Designing a nanobody against spore protein I

An arginine stands on a helix near the N-terminus of our target, small, acid-soluble spore protein I from Paenibacillaceae. Like any arginine, it combines a flexible hydrocarbon stem with a flat, positively charged tip.

Target sequence: MNITLREAIIQRVTDKNDDELTGIIEDSVGGAEQVLPGLGVLFEIIWQHSEKSAQSQMVTALKEHLA

Starting nanobody (VHH): QVQLVESGGGLVQAGGSLRLSCAASGNVFAIQNAGWYRQTPGSQRELVATIILLLTYRAGNTNYVDSVKGRFTISGDNAKNTVYLQMSSLKPEDTAVYYCNLEAFSSYYERLQNYWGQGTQVTVSS

Co-folded model of the target and the binder:
Amino acid sequence: MNITLREAIIQRVTDKNDDELTGIIEDSVGGAEQVLPGLGVLFEIIWQHSEKSAQSQMVTALKEHLA
Amino acid sequence: QVQLVESGGGLVQAGGSLRLSCAASGNVFAIQNAGWYRQTPGSQRELVATIILLLTYRAGNTNYVDSVKGRFTISGDNAKNTVYLQMSSLKPEDTAVYYCNLEAFSSYYERLQNYWGQGTQVTVSS
């Protein structure tokens, strides 16, 4: 199959319900470095489809936990 | 550039156990799927087990051919780019050359590719 990594990540999560998506994220957090591109693509999708208030909350959480 | 090396094969008595390993070397960025296949002389290569390694969750990541269900377990270690096949309750009909397969990306920018190992012999004596 002639697909990119981004396409493969999207394919993997297409048709997943909320519980399954939550489980995928939770299983990937703190895992091997190879899962980081997957988390990156998922975060990008969430960011792009979130309201500015949610985006601001995510940035605040990130900033408070750096270092 | 990616090379797969199987190991852990050998001669074992019926009822015994073996653990096959498949280590990927070279530029492996992400593994989407992995599998174990087996082949006897004069036959087509047969699927044994597959595992999804890209964005895994609790269930539904593995699949097995009926003849090995309950006896074989496929697993993966993404940090080591290694896939395993734990074989238990081995039977003479499990005798074959076992091949690993990875569907993987060699970098963020490369497209999905299939890689095959050279195979490892498993011989189960009665």
């Amino acid at each position: 199959m002639n697909i990119t990594l981004r396409e493969a990540i999207i394919q993997r999560v297409t048709d997943k319900n909320d519980d399954e998506l939550t489980g995928i994220i939770e299983d990937s957090v703190g895992g091997a470095e190879q899962v980081l591109p997957g988390l990156g693509v998922l975060f990008e999708i969430i960011w792009q489809h979130s309201e500015k208030s949610a985006q601001s909350q995510m940035v605040t959480a990130l900033k408070e936990h750096l270092a | 550039q990616v090379q797969l090396v199987e190991s852990g094969g050998g001669l074992v008595q019926a009822g015994g156990s073996l653990r096959l390993s498949c280590a990927a070397s070279g530029n492996v960025f992400a593994i989407q799927n992995a599998g174990w296949y087996r082949q006897t002389p004069g036959s087509q290569r047969e699927l044994v087990a597959t595992i999804i390694l890209l964005l895994t969750y609790r269930a539904g990541n593995t699949n097995y051919v009926d003849s090995v269900k309950g006896r074989f377990t496929i697993s993966g270690d993404n940090a080591k780019n290694t896939v395993y096949l734990q074989m238990s309750s081995l039977k003479p009909e499990d005798t074959a050359v076992y091949y690993c397969n990875l569907e993987a990306f060699s970098s963020y920018y490369e497209r999905l590719q299939n890689y095959w190992g050279q195979g490892t012999q498993v011989t189960v004596s009665s």

Every structure and binding effect here is computed, and none is measured. Each variant makes one or more swaps in the nanobody and is compared with the parent, the best design so far. CDR1, CDR2 and CDR3 are the nanobody's variable loops.

Problem: Rate I52G, in CDR2: helps, hurts, or neutral? The starting design cannot be placed reliably on the target, so the contacts of I52 are unknown.

Solution: Neutral, by prediction. Removing the side chain leaves the placement just as uncertain, and the parent stays.

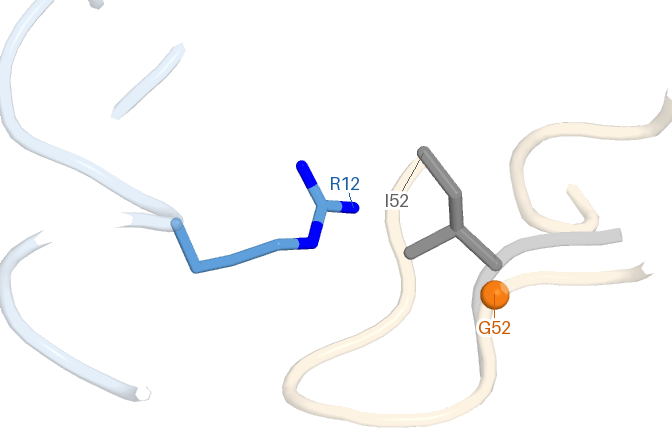
I52G is shown near target R12, with the old side chain gray, the new one orange and target residues blue. Each close-up shows one of several predicted models, with close polar atoms joined by dashes; the discussion ignores those that don't recur across predictions.

Problem: True or false: Y57R+F105K+L112Y strengthens predicted binding. The first swap is in CDR2 and the others in CDR3, all without known partners.

Solution: False; predicted binding gets weaker. Neither design docks convincingly, so contacts cannot explain the loss.

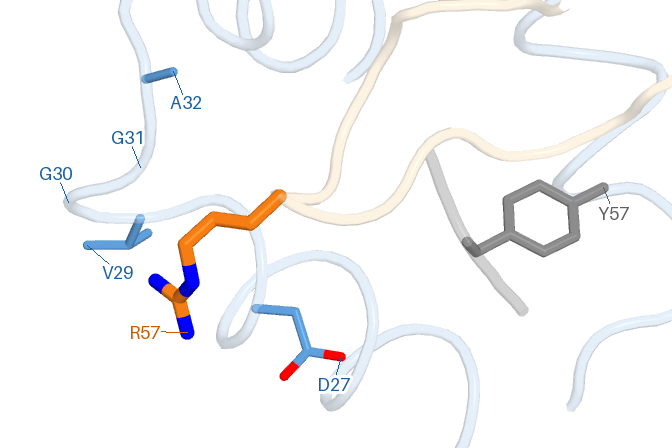
Y57R is shown near target D27, V29 and A32, with the old binder laid onto the new pose.

Problem: How does A30I+I52W+T56V compare with the parent in predicted affinity? A30 lies in CDR1, I52 and T56 in CDR2, and none has established contacts.

Solution: It is predicted to outperform the parent, and all three swaps carry forward. A defined complex emerges: I30 rests against target L5, Q34 and P37, W52 lies against target R12, and V56 grazes target R12 and D27. A broad indole ring plausibly suits arginine's flat tip, but no swap can be credited alone.

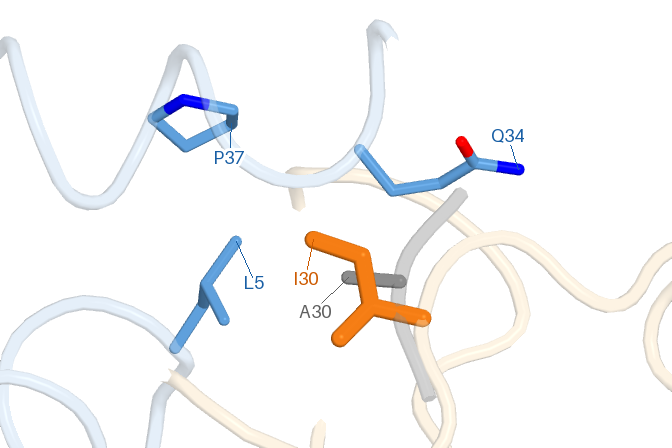
A30I is shown with target L5, Q34 and P37.

Problem: Rate F29V+R58N+R111H: helps, hurts, or neutral? F29 in CDR1 touches target P37. R58 in CDR2 makes a salt bridge and a backbone hydrogen bond to target D27. R111 in CDR3 meets target N2 and I3, hydrogen bonding to the N2 backbone.

Solution: It hurts predicted binding, and the placement becomes uncertain. Asparagine cannot replace the charge facing target D27, which is one possible cause among the three swaps.

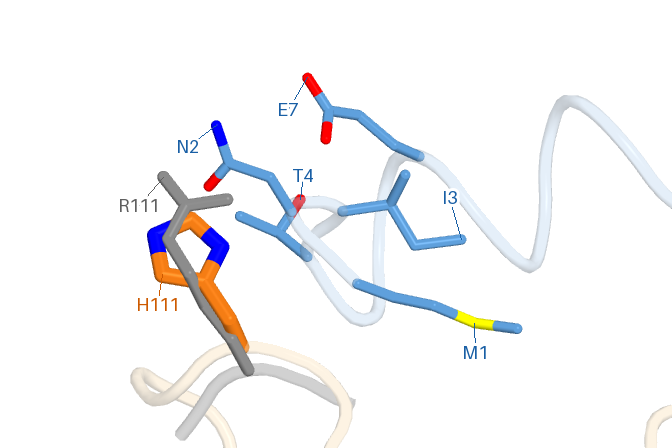
R111H is shown with target N2, I3 and E7.

Problem: True or false: F105V+Y108S+L112F, all in CDR3, strengthens predicted binding. F105 covers target T4, L5 and A8, and Y108 also touches that L5. L112 lies against target I3, their backbones joined by a hydrogen bond.

Solution: False; modelled binding weakens, with no dependable complex. Removing both rings beside target L5 may be costly, though the bulkier residue at 112 could also interfere.

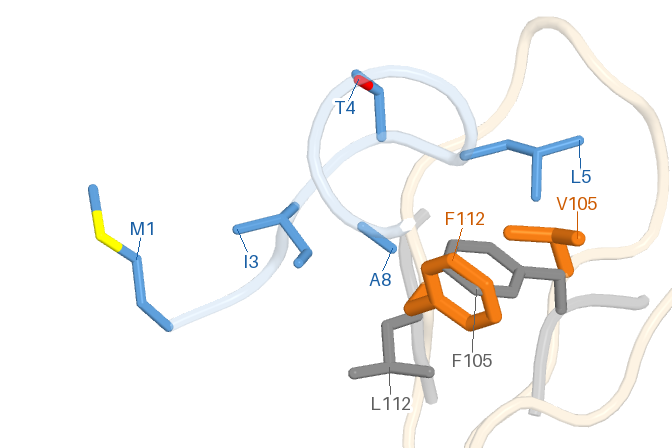
L112F and F105V are shown with target I3, T4, L5 and A8.

Problem: How does L55Y compare with the parent? L55 in CDR2 sits among target R12, I24 and G38, and its backbone hydrogen bonds to that arginine.

Solution: It falls short in predicted affinity and loses its clear placement. Tyrosine may be pushing a polar hydroxyl into largely nonpolar surroundings.

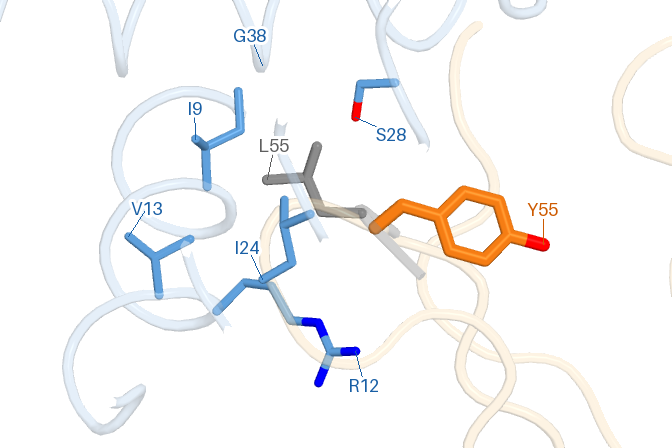
L55Y is laid onto the parent's pose among target I9, R12, V13, I24 and G38.

Problem: Rate L55P, which replaces the same leucine beside target R12, I24 and G38: helps, hurts, or neutral?

Solution: It hurts in the model, and no reliable arrangement appears. Proline has less reach than leucine and restricts the backbone, so it may spoil either the packing or the loop's shape.

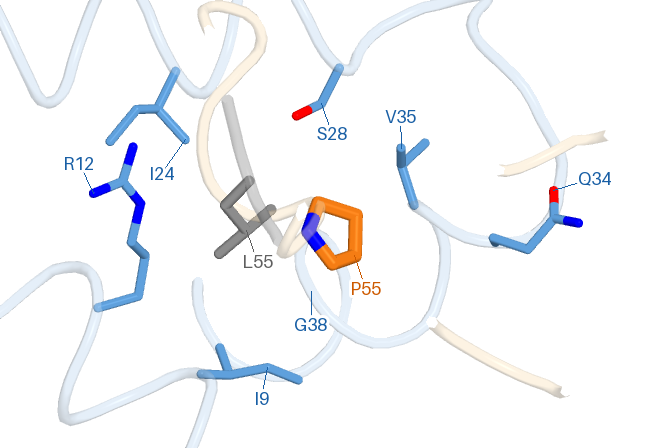
L55P is laid onto the parent's pose near target R12, I24 and G38.

Problem: True or false: L55Q+F105Y+R111M strengthens predicted binding. L55 contacts target R12, I24 and G38; F105 contacts target T4, L5 and A8; and R111 contacts target N2 and I3.

Solution: False; predicted binding gets far weaker, and the complex is unresolved. Two nonpolar side chains gain polar groups while R111 loses its hydrogen-bonding tip. Any of these could contribute.

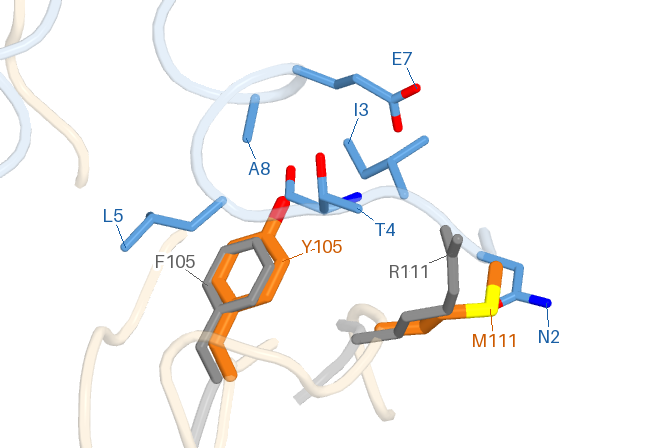
F105Y and R111M are laid onto the parent's pose near target N2, I3, L5 and A8.

Problem: How does Q32Y compare with the parent in predicted affinity? Q32 in CDR1 only brushes target I3 and A8.

Solution: It outperforms the parent in the prediction and is kept. Y32 presses against target A8 and R12 and hydrogen bonds to the A8 backbone, while nanobody N33 gains a hydrogen bond to target R12. The ring seems to fill space that glutamine leaves open, outweighing the lost contacts of F29 with target P37 and of L54 with target A8 and I9.

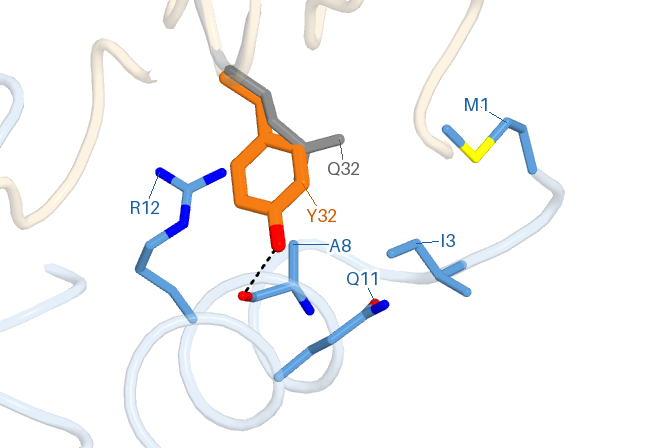
Q32Y is shown with target I3, A8 and R12.

Problem: Rate V56Y: helps, hurts, or neutral? V56 in CDR2 makes glancing contact with target R12, I24 and D27.

Solution: Neutral for computed binding, so the parent stays. Y56 spreads over target D27, S28, G31 and V35, and its backbone hydrogen bonds to that S28. The contacts do not explain why a larger footprint brings no clear gain.

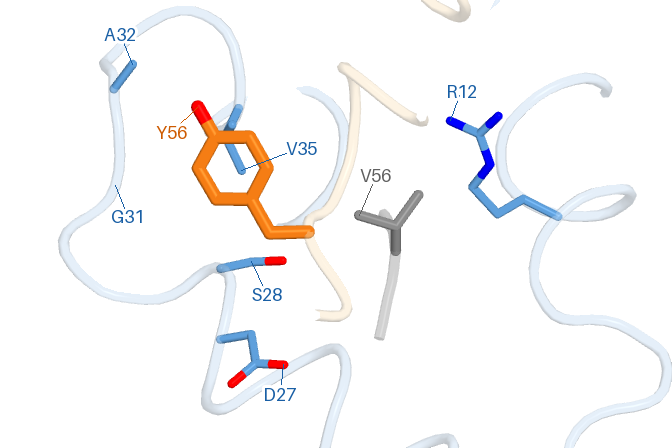
V56Y is shown with target D27, S28, G31 and V35.

Problem: True or false: L53G+L55F+V56Y, all in CDR2, strengthens predicted binding. L53 skims target R12, L55 now rests on target I9, I24 and G38, and V56 grazes target R12, I24 and D27.

Solution: False; binding is predicted to weaken. F55 adds target R12, V13 and L42 to leucine's partners, but Y56 reaches only target D27, and Y32 loses its hydrogen bond to target A8. The swaps may not fit together well in this parent.

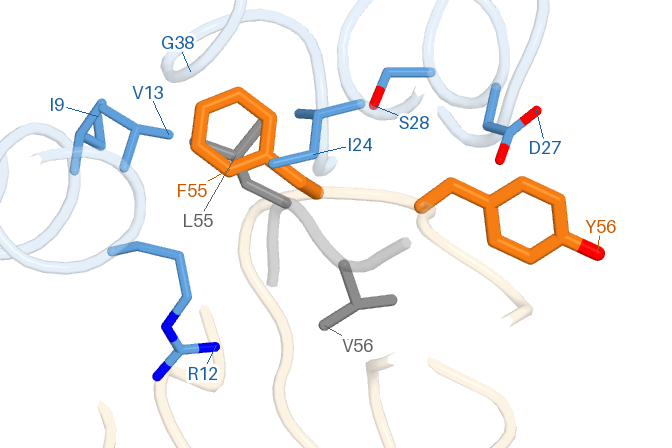
L55F and V56Y are shown with target I9, V13, I24 and D27.

Problem: How does L55F+V56Y+S106K compare with the parent? L55 and V56 start from those same contacts, and S106 in CDR3 has no lasting partner.

Solution: It matches the parent closely in predicted affinity and is not kept. F55 nestles among target I9, R12, V13, I24, G38, L39 and L42, Y56 takes up its broader footprint, and K106 stays free. Nanobody L54 loses a backbone hydrogen bond to target R12, which may offset the added packing.

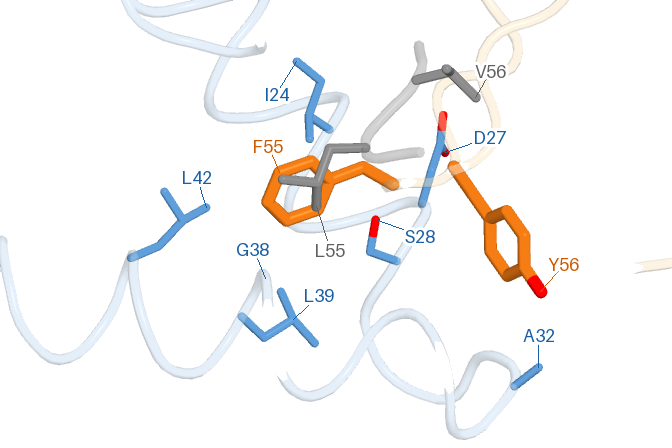
L55F and V56Y are shown with target I24, D27, S28, L39 and L42.

Problem: Rate S106K alone, replacing a serine that makes no regular contact with the target: helps, hurts, or neutral?

Solution: Neutral, as modelled, and the parent stays. Lysine finds no steady partner either, which probably explains why its charge matters little.

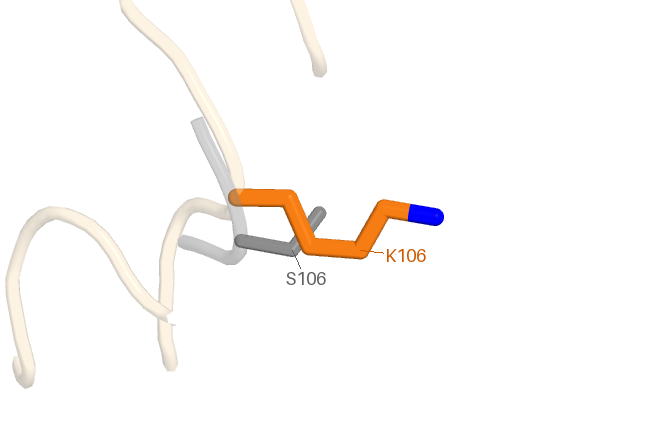
S106K is shown with no target residue close enough to draw.

Problem: True or false: L53G+V56Y+Y108P strengthens predicted binding. L53 lightly touches target R12, V56 brushes target R12, I24 and D27, and Y108 leans on target L5.

Solution: True, predicted binding improves, and all three swaps enter the parent. Y56 again covers target D27, S28, G31 and V35, G53 remains marginal, and P108 has no steady contact. Elsewhere, I30 trades target Q34 for P37, W52 reaches target I24, and the Y32 backbone bonds to target R12. V56Y alone makes the same new contacts without a gain, so glycine or proline may contribute through loop shape.

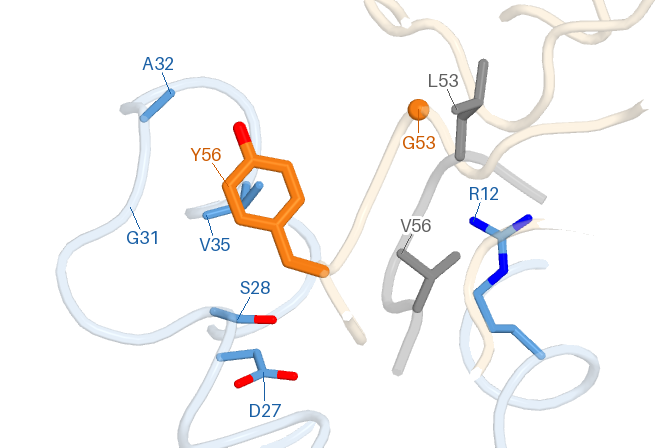
V56Y and L53G are shown with target R12, D27, S28 and V35.

Problem: How does F105W compare with the parent? F105 in CDR3 lies across target T4, L5 and A8.

Solution: It falls short in computed affinity. W105 keeps target L5 and A8 but loses T4. Nanobody I30 leaves target L5, and R111 loses both its hydrogen bond to target N2 and its packing against I3. The larger ring probably disturbs a close fit.

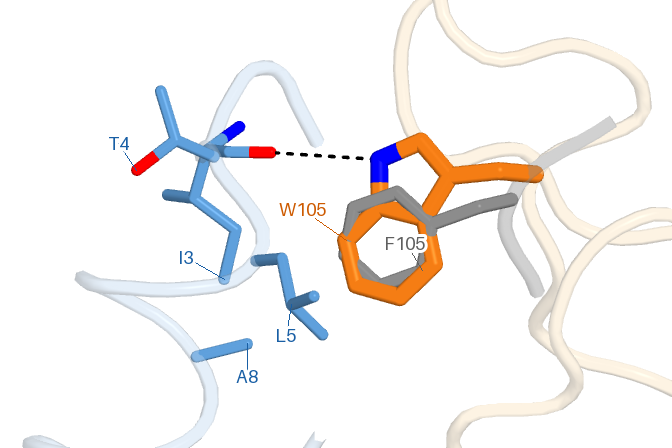
F105W is shown with target I3, T4, L5 and A8.

Problem: Rate F105T, replacing that ring over target T4, L5 and A8: helps, hurts, or neutral?

Solution: It hurts predicted binding greatly. T105 makes no sustained contact, and nanobody L54 loses target V35. Threonine is probably too short and polar for this patch, which appears to suit phenylalanine's size.

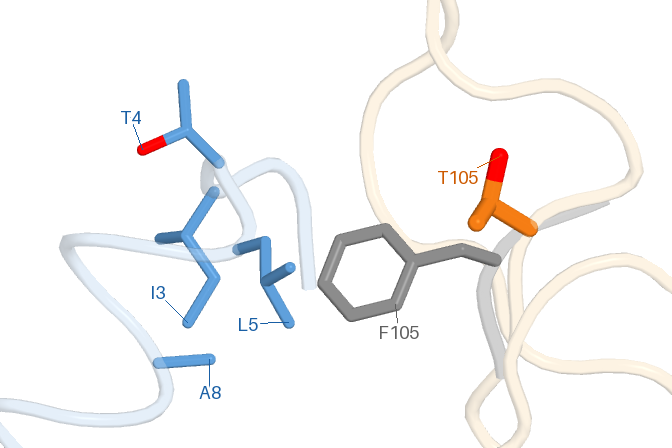
F105T is shown with target I3, T4, L5 and A8.

Problem: True or false: L55F alone strengthens predicted binding. In this parent, L55 touches target I9, I24, G38 and L42.

Solution: True, modelled binding improves, and F55 is kept. It retains those partners and adds target R12 and V13, probably filling the pocket better without tyrosine's hydroxyl. Nanobody G53 takes over from L54 in making a backbone hydrogen bond to target R12, and Y56 bonds to the backbone of target A32, though Y32 loses its bond to target A8.

This design differs from the unfavorable L53G+L55F+V56Y variant only by Y108P. The proline therefore matters in this combination, perhaps by shaping CDR3.

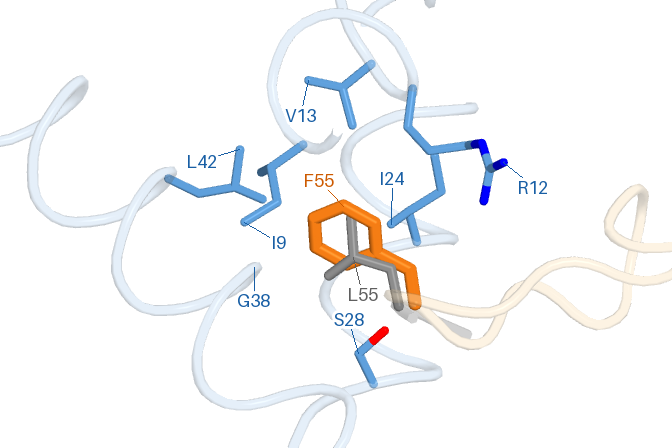
L55F is shown with target I9, R12, V13, I24, G38 and L42.

Problem: How does F55V compare with the parent? F55 occupies the pocket formed by target I9, R12, V13, I24, G38 and L42.

Solution: It falls far short in predicted affinity. V55 no longer reaches target I9, V13 or L42, and Y56 loses its bond to target A32. Being nonpolar is apparently insufficient without the size to fill the pocket.

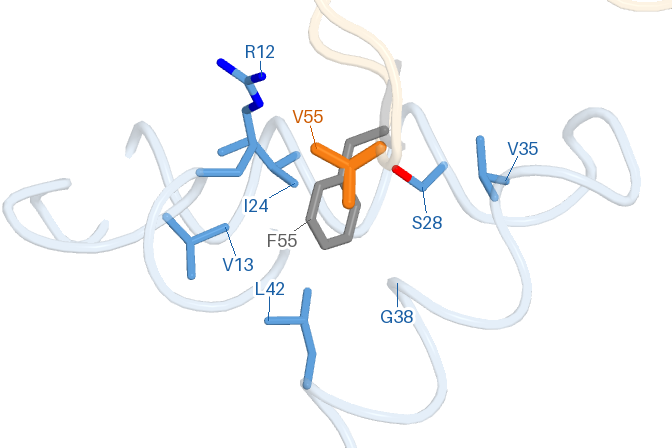
F55V is shown with target R12, V13, I24, G38 and L42.

Problem: Rate G53P+Y56D+R111M: helps, hurts, or neutral? The G53 backbone bonds to target R12. Y56 covers target D27, S28, G31 and V35, with hydrogen bonds to S28, A32 and Q34. R111 touches target N2 and I3, bonds to the N2 backbone and forms a salt bridge with target E7.

Solution: It hurts severely in the prediction. P53 loses hold of the target, D56 scarcely meets target D27, and M111 touches target N2, I3 and T4 without arginine's polar bonds. Nanobody R58 also loses its backbone bond to target D27. Repulsion between the aspartates, a distorted loop and the missing salt bridge are all plausible causes.

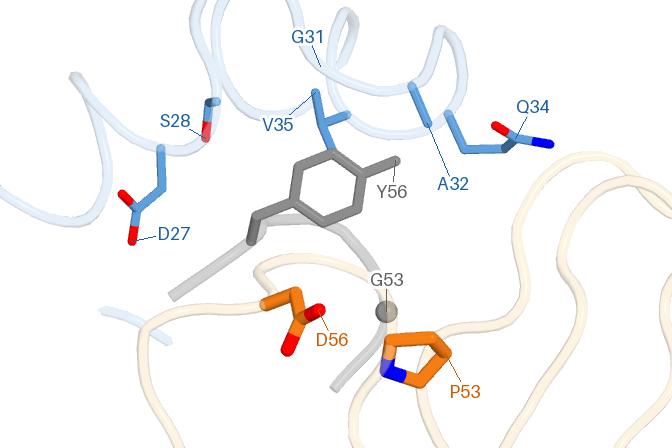
Y56D and G53P are shown with target D27, S28, A32 and Q34.

The best design overall carries A30I+Q32Y+I52W+L53G+L55F+T56Y+Y108P and is predicted to bind far better than the start, in a confidently modelled complex.

Final sequence: QVQLVESGGGLVQAGGSLRLSCAASGNVFIIYNAGWYRQTPGSQRELVATIWGLFYYRAGNTNYVDSVKGRFTISGDNAKNTVYLQMSSLKPEDTAVYYCNLEAFSSPYERLQNYWGQGTQVTVSS

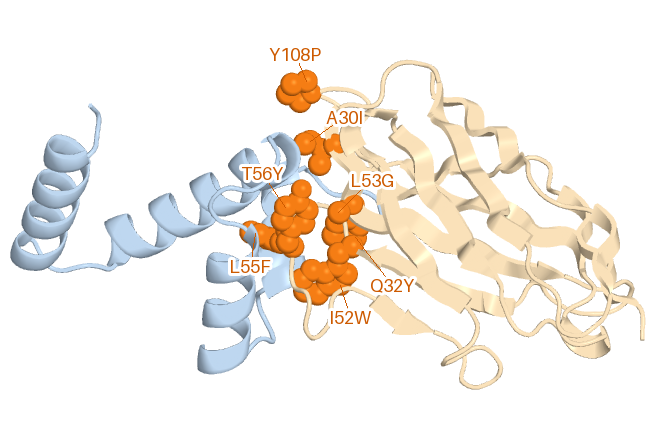
The final complex is shown with the target pale blue, the binder pale orange and side chains that differ from the start as orange spheres.

The predictions favor a binder that surrounds target R12 with aromatic rings, here Y32, W52 and F55, supported by hydrogen bonds from N33 and the loop backbones. Position 55 does best with a large nonpolar ring reaching target I9, V13, I24 and L42. Position 105 favors phenylalanine against target T4, L5 and A8.

Around that core, the favored design places I30 against target P37, Y56 across target D27, S28, G31 and V35, and Y57 against target E20, G23 and I24. It keeps R58 and R111 opposite target D27 and E7, and pairs the L112 backbone with target I3. Most of these roles are inferred from contacts and combined swaps. G53 and P108 belong to the combination in which F55 pays off, so loop shape probably counts too.

The predictions argue against valine, proline or tyrosine at 55, and against threonine or tryptophan at 105. With less certainty, because the swaps come in groups, they also discourage removing either arginine or placing an acidic side chain beside target D27.